The binder covered a surface of the transcriptional regulator MraZ made up of strands near the start of the chain, the loops and helix next to them, and some charged residues from later in the sequence. It was an 85-residue minibinder, and it met this surface with its second and third helices.

Target sequence: MFLGEYQHVLDAKGRLSLPVKYRAEMTGKLVVAKGLGECLYVYSAEEYRAFIRRLMEQDDFDPRFRQVRRFFTSGAIETELDSAGRISLPANLREHAHLEKEVAVIGNGNRIELWDAARWAAYNGETAERIEDVARELAELGIL

Starting binder: GRLEALIAEYDAIARKEGTEAAEAGADGQGIDDLQFRLQKELKDKADQIKEEEPELDKDDADDAVLDAWDEQHAYIMDQYEEHNQ

Co-folded model of the target and the binder:
Amino acid sequence: MFLGEYQHVLDAKGRLSLPVKYRAEMTGKLVVAKGLGECLYVYSAEEYRAFIRRLMEQDDFDPRFRQVRRFFTSGAIETELDSAGRISLPANLREHAHLEKEVAVIGNGNRIELWDAARWAAYNGETAERIEDVARELAELGIL
Amino acid sequence: GRLEALIAEYDAIARKEGTEAAEAGADGQGIDDLQFRLQKELKDKADQIKEEEPELDKDDADDAVLDAWDEQHAYIMDQYEEHNQ
Repeated sequence: MFLGEYQHVLDAKGRLSLPVKYRAEMTGKLVVAKGLGECLYVYSAEEYRAFIRRLMEQDDFDPRFRQVRRFFTSGAIETELDSAGRISLPANLREHAHLEKEVAVIGNGNRIELWDAARWAAYNGETAERIEDVARELAELGIL
Repeated sequence: GRLEALIAEYDAIARKEGTEAAEAGADGQGIDDLQFRLQKELKDKADQIKEEEPELDKDDADDAVLDAWDEQHAYIMDQYEEHNQ
């Protein structure tokens, strides 16, 4: 379970420290994939397999599910933390999320998200303006 | 030169502040915040030196800063882990 928000710096070799709290849950192989909204998703290998399995079980007649699967799988890499607790991000993933220097490291339940820090701040500002209306809509649907 | 002096300055800061944070009982968030600040400051100041001294080999300068930060990061983590045994 990944909760909270942290900031870290991308170094000249494209490495990023994971927060100390998150490292205990990332002790094996992990997967970095392109995320929705110009961010990266980081999963344990186990959580990534579960995520992809759910996408693969969707209706093949709907091309939207095929498109989403390709988006998440085509750029994904399997890697692991180095001895100092850092993840190495290849250039194509850094380009997708616009990661150059300061990175917001966000807990999102079963995954970590990596955002450019300024883009994350802007996203949060917009969320704060809309979240009560969004929550009300979901409550009316019986989801919240 | 200036880069070497900057690295020595941040070696001292990391040793002092890493020890102080561990002795104050900093949690993982506090250690993450300290590391973010020091890494950012070192990188920003090193980047300024590289712009102002065009005679520096930029690859050698980047390697020196990365090596310095690896040691500074390791010191801070060692102090944190020792305190939380």

All structures and binding effects here were predicted by computation, not measured in a laboratory. Each mutant was made from the incumbent, the best design up to that point, and compared with it.

Entry for the Q35G mutant. Predicted verdict: a greatly impaired binder. Gln35, in helix 2, had only grazed the target's Arg23, yet with glycine there the binder could not be placed reliably. So faint a contact did not explain so large a loss, and the incumbent stayed.

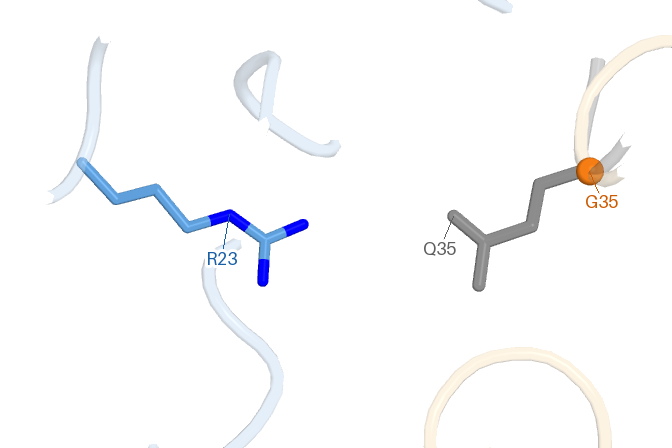
Q35G beside the target's Arg23, with the old side chain in gray, the new one in orange and target residues in blue. The close-ups each come from a single predicted structure, whose polar contacts are dashed; a bond that most other predictions lack is treated as absent in the text.

L66D was predicted to improve binding. Leu66, in helix 3, had rested against Asp11 and Lys13 in a target loop. Aspartate kept those contacts, added Ala12 and hydrogen-bonded to the backbone of Ala12 and Lys13, while the binder's Asp67 gained a salt bridge to Lys13. A carboxylate is a good acceptor for exposed backbone amides, and the new bonds apparently outweighed the like charge of Asp11 nearby. This mutant became the incumbent.

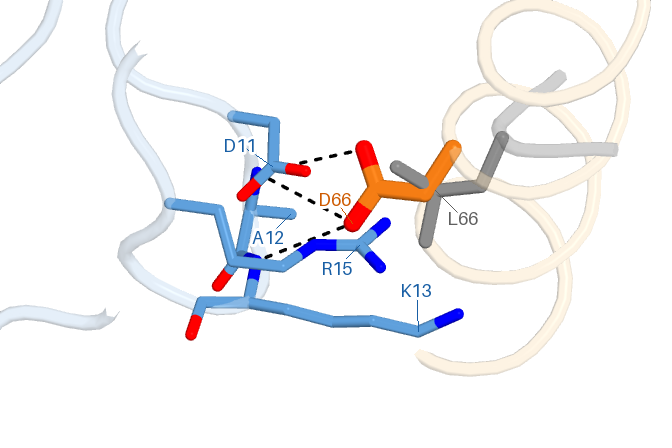
L66D with the target's Asp11, Ala12, Lys13 and Arg15.

Here G28M, H73Y and M77D were examined together. Predicted binding was sharply diminished, and no dependable pose emerged. Gly28, in helix 2, had brushed the target's Val20, while in helix 3 His73 had lain against the target's Ala84 and Met77 against Val20. Putting a charge beside a valine may have been costly, but the mutations could not be judged separately. None was kept.

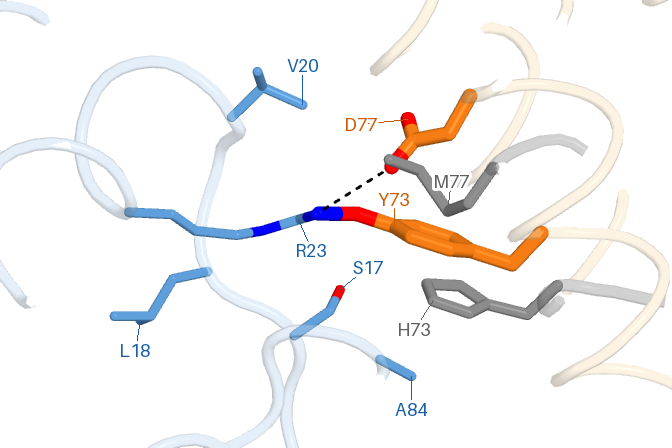
H73Y and M77D with the target's Ser17, Leu18, Val20, Arg23 and Ala84.

Note on D44I: predicted binding went down. Asp44, in helix 2, had formed a salt bridge with the target's Lys101, whereas isoleucine found no lasting contact. The binder's Met77 picked up packing against the target's Arg23, but this seemingly did not repay the lost charge pair. Asp44 was retained.

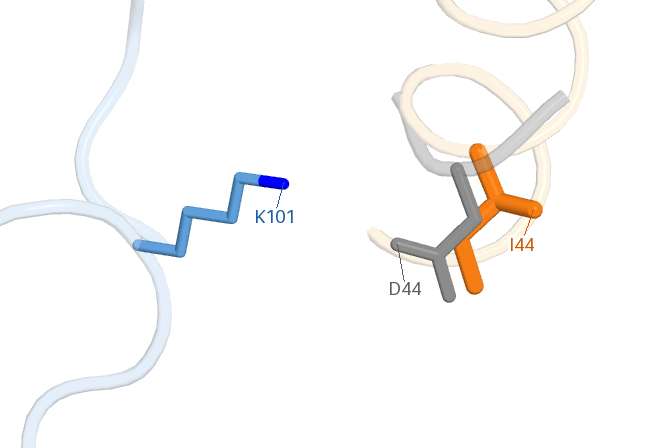
D44I with the target's Lys101.

The entry for F36W showed a computed effect strongly unfavorable for binding. Phe36, in helix 2, had lain across the target strand at Gln7, His8 and Val9 and also reached Glu102. Tryptophan held only Gln7 and His8. The larger ring probably could not settle into the same space, so it covered less of the target. Phenylalanine stayed.

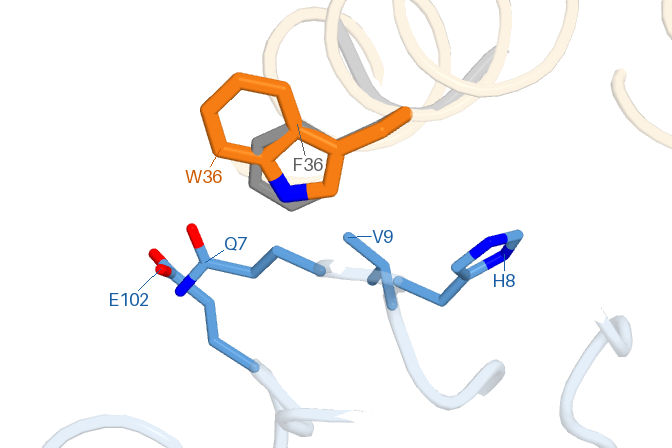
F36W with the target's Gln7, His8, Val9 and Glu102.

Once K43F was made, the modelled interaction was about as strong as the incumbent's. Lys43, in helix 2, had leaned on the target's Lys101, and phenylalanine lay against the target's Val9 and Asp11 instead. One patch of packing seemed to have been traded for another of similar worth, and the mutation was not carried forward.

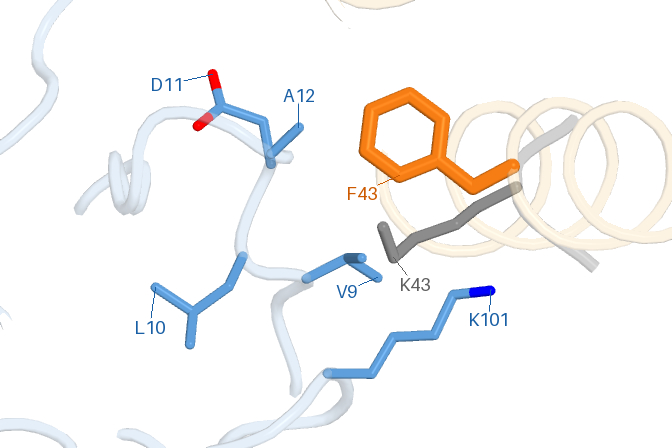
K43F with the target's Val9, Leu10, Asp11, Ala12 and Lys101.

Entry for the Q29R mutant. Predicted verdict: an improved binder. Gln29, in helix 2, had packed against the target's Tyr6. Arginine did the same and added a hydrogen bond to the backbone of the target's Glu5, plausibly because its longer side chain could bring a donor to the strand. The binder's Asp66 lost its packing on Lys13, but this mutant still became the incumbent.

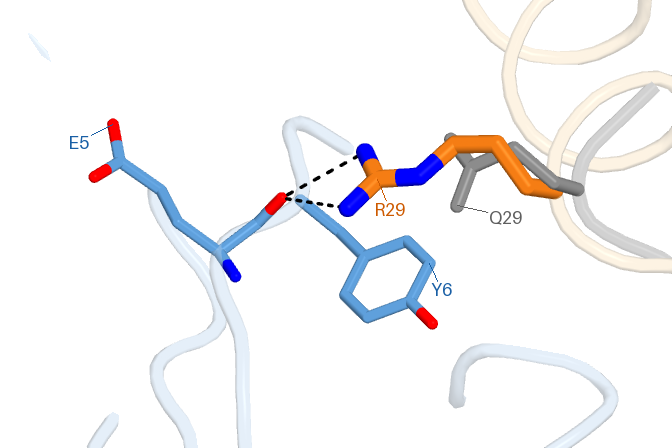
Q29R with the target's Glu5 and Tyr6.

G28D had essentially no effect on predicted binding. Where glycine had just reached the target's Val20, aspartate packed against it. A charged group has little to offer a valine, which may be why the closer contact brought no gain. Gly28 remained.

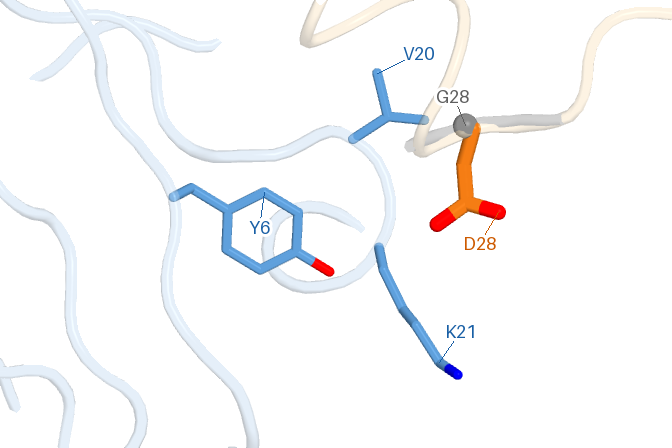
G28D with the target's Tyr6, Val20 and Lys21.

Here R29E, F36W and D70S were examined as a set. Predicted binding was heavily diminished, and the binder's placement became uncertain. Glutamate could not replace Arg29 as a donor to the target's Glu5 backbone, and serine removed the charge with which Asp70, in helix 3, had paired with the target's Arg15 and Arg86. F36W had already been very damaging alone, so the share of the other two was unknown. The incumbent stood.

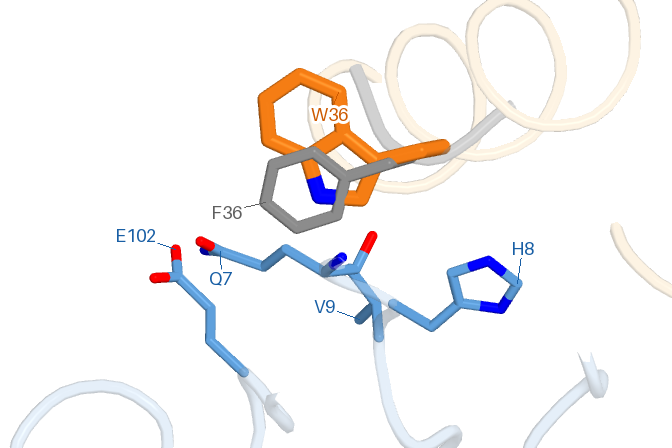
F36W with the target's Gln7, His8, Val9 and Glu102.

Note on D78E: predicted binding stayed about level. Neither aspartate nor glutamate at this helix 3 position made steady contact with the target, so a longer side chain of the same charge presumably had little to alter. It was not adopted.

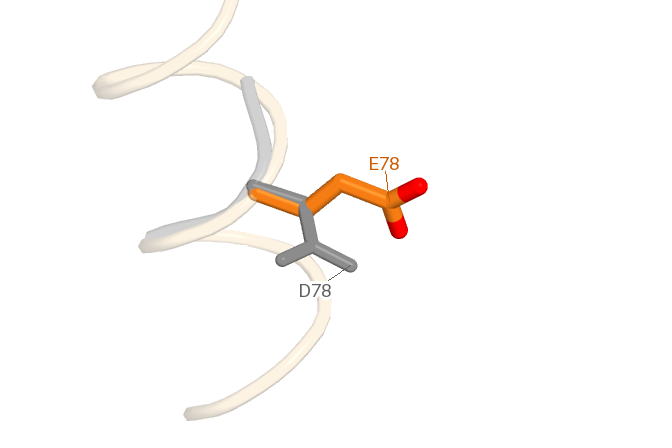
D78E, with no target residue near enough to be drawn.

The entry for D32V showed a computed effect highly unfavorable for binding. Asp32, in helix 2, had nestled among the target's Tyr6, His8, Pro19 and Val20 and hydrogen-bonded to the Val20 backbone. A valine side chain cannot accept that bond, which may be why the mutant had no trustworthy pose. It was discarded.

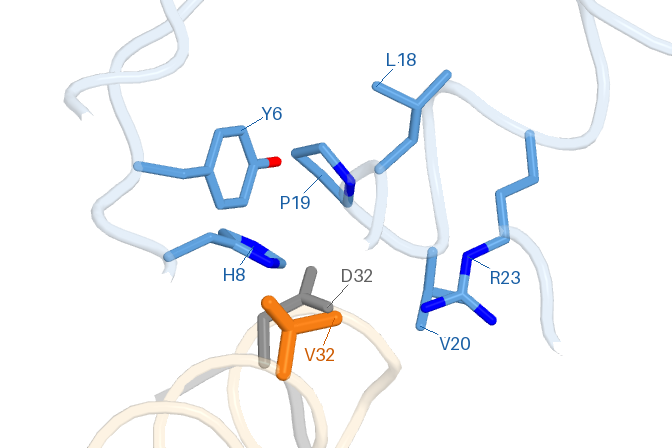
D32V laid onto the earlier design's pose, with the target's Tyr6, His8, Leu18, Pro19, Val20 and Arg23.

Once D70V was made, the modelled interaction was undermined. Asp70 had bridged to the target's Arg15 and Arg86, despite lying near its Asp11, while valine only grazed Arg86. Elsewhere the binder's Asp63 paired with Lys13, its Asp66 paired with Arg15 and its Lys43 met Val9, but packing was lost from Asp32 to His8, Phe36 to Glu102 and Asp66 to Ala12. The rearrangement apparently could not replace an acid facing both arginines, and Asp70 was kept.

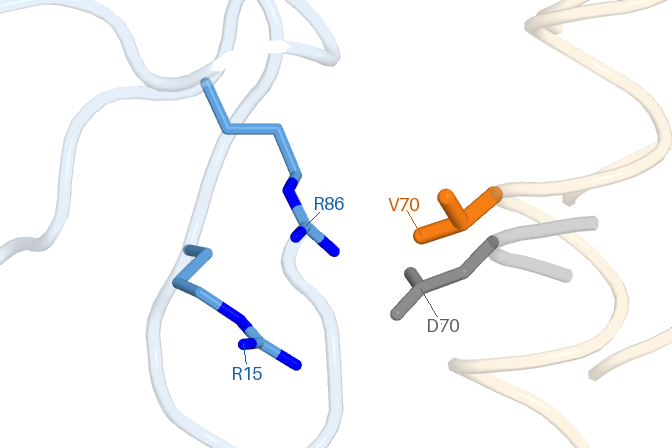
D70V with the target's Arg15 and Arg86.

Entry for the D32H mutant. Predicted verdict: a severely impaired binder. No convincing pose was found. Histidine can form hydrogen bonds, but its ring is bulkier than aspartate and probably could not reproduce the bond to the target's Val20 backbone in the space by Tyr6, His8 and Pro19. The incumbent was unchanged.

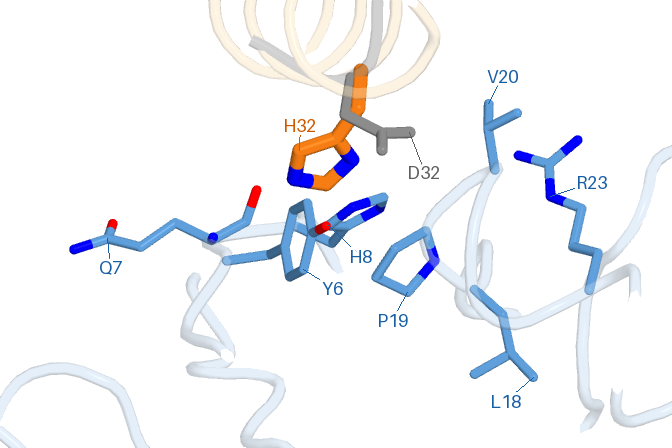
D32H laid onto the earlier design's pose, with the target's Tyr6, Gln7, His8, Leu18, Pro19, Val20 and Arg23.

Q39K was predicted to weaken binding greatly. Gln39, in helix 2, had rested on the target's Val9, and with lysine the binder had no well-defined placement. A positive charge near the target's Arg15 might have been repelled, although the Val9 contact alone did not account for the size of the loss. Glutamine stayed.

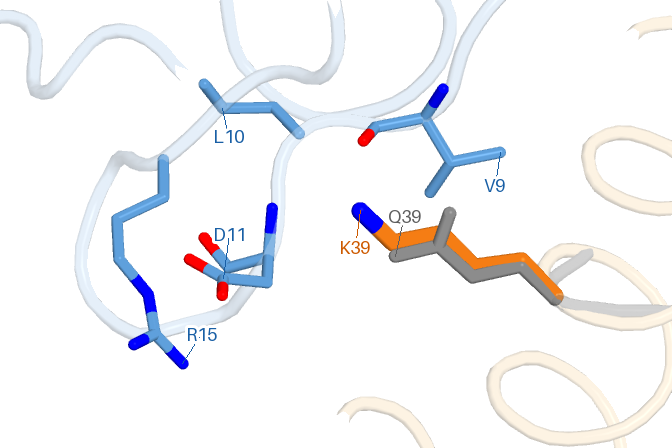
Q39K laid onto the earlier design's pose, with the target's Val9, Leu10, Asp11 and Arg15.

Here D32L was examined. Predicted binding was greatly diminished, again without a reliable pose. Leucine is branched like aspartate and might have suited the target's Pro19 and Val20, but it offers the Val20 backbone no hydrogen bond. Taken with valine and histidine, this suggested that the site needed a compact acceptor. Asp32 was retained.

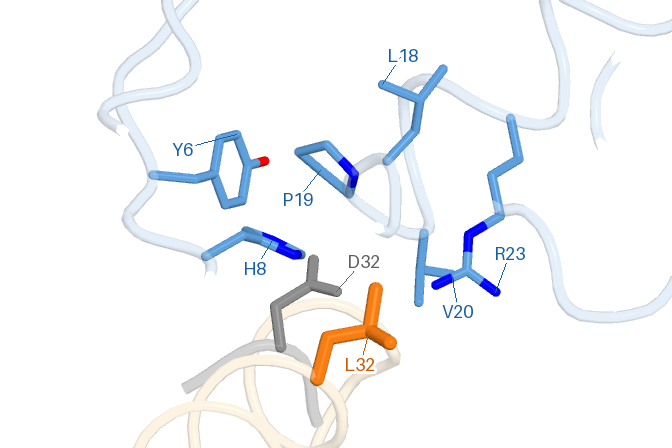
D32L laid onto the earlier design's pose, with the target's Tyr6, His8, Leu18, Pro19, Val20 and Arg23.

Note on Q35G, K43Y and H73D together: predicted binding went up. Tyr43 lay against the target's Asp11, where Lys43 had leaned on Lys101. Gly35 gave up the faint touch on the target's Arg23 and Asp73 gave up the packing on its Ala84, and neither made a steady new contact. The mutations removed a positive charge and added a negative one opposite a surface rich in lysine and arginine, which may have helped, but none could be credited individually. Q35G had been very harmful alone in the starting binder, and the contacts did not explain why it was tolerated here. This mutant became the incumbent.

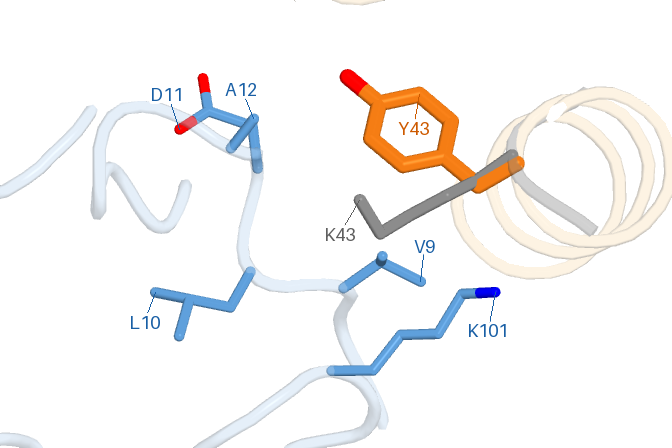
K43Y with the target's Val9, Leu10, Asp11, Ala12 and Lys101.

That incumbent was the best design overall, carrying Q29R, Q35G, K43Y, L66D and H73D. It was predicted to bind far better than the starting binder, and its interface was modelled with confidence.

Final binder: GRLEALIAEYDAIARKEGTEAAEAGADGRGIDDLGFRLQKELYDKADQIKEEEPELDKDDADDAVDDAWDEQDAYIMDQYEEHNQ

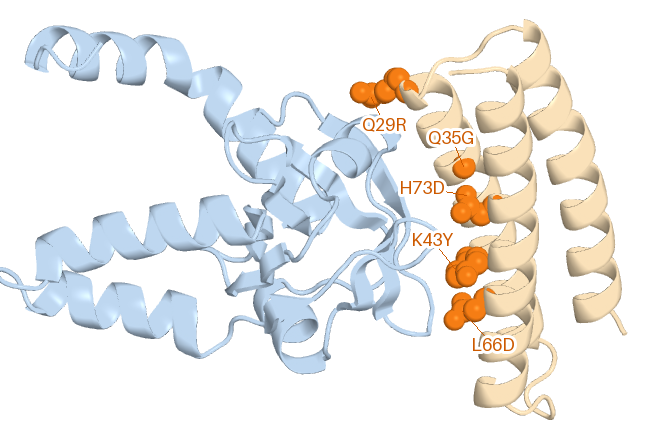
The whole final complex, with the target in pale blue, the binder in pale orange and side chains that differ from the start as orange spheres.

Along helix 2, the predictions favored aspartate at 32 to bond with the target's Val20 backbone, phenylalanine at 36 to cover Gln7 to Val9, neutral glutamine at 39 against Val9, and a long donor such as arginine at 29 for the Glu5 backbone. They also favored acids facing the target's basic patches: Asp44 at Lys101, Asp66 at the Ala12 and Lys13 loop, and Asp70 at Arg15 and Arg86. The best model further paired the binder's Lys40 with Glu102, Asp47 with Lys101 and Asp67 with Lys13, and laid its Met77 and Tyr80 on Val20, though none of these was tested singly.

Position 43 accepted an aromatic ring, and positions 28 and 78 tolerated the acids tried there. The predictions disfavored hydrophobic or bulkier residues at 32, tryptophan at 36, lysine at 39 and hydrophobic replacements for the acids at 44 and 70, and they supported glycine at 35 only in the company of other mutations.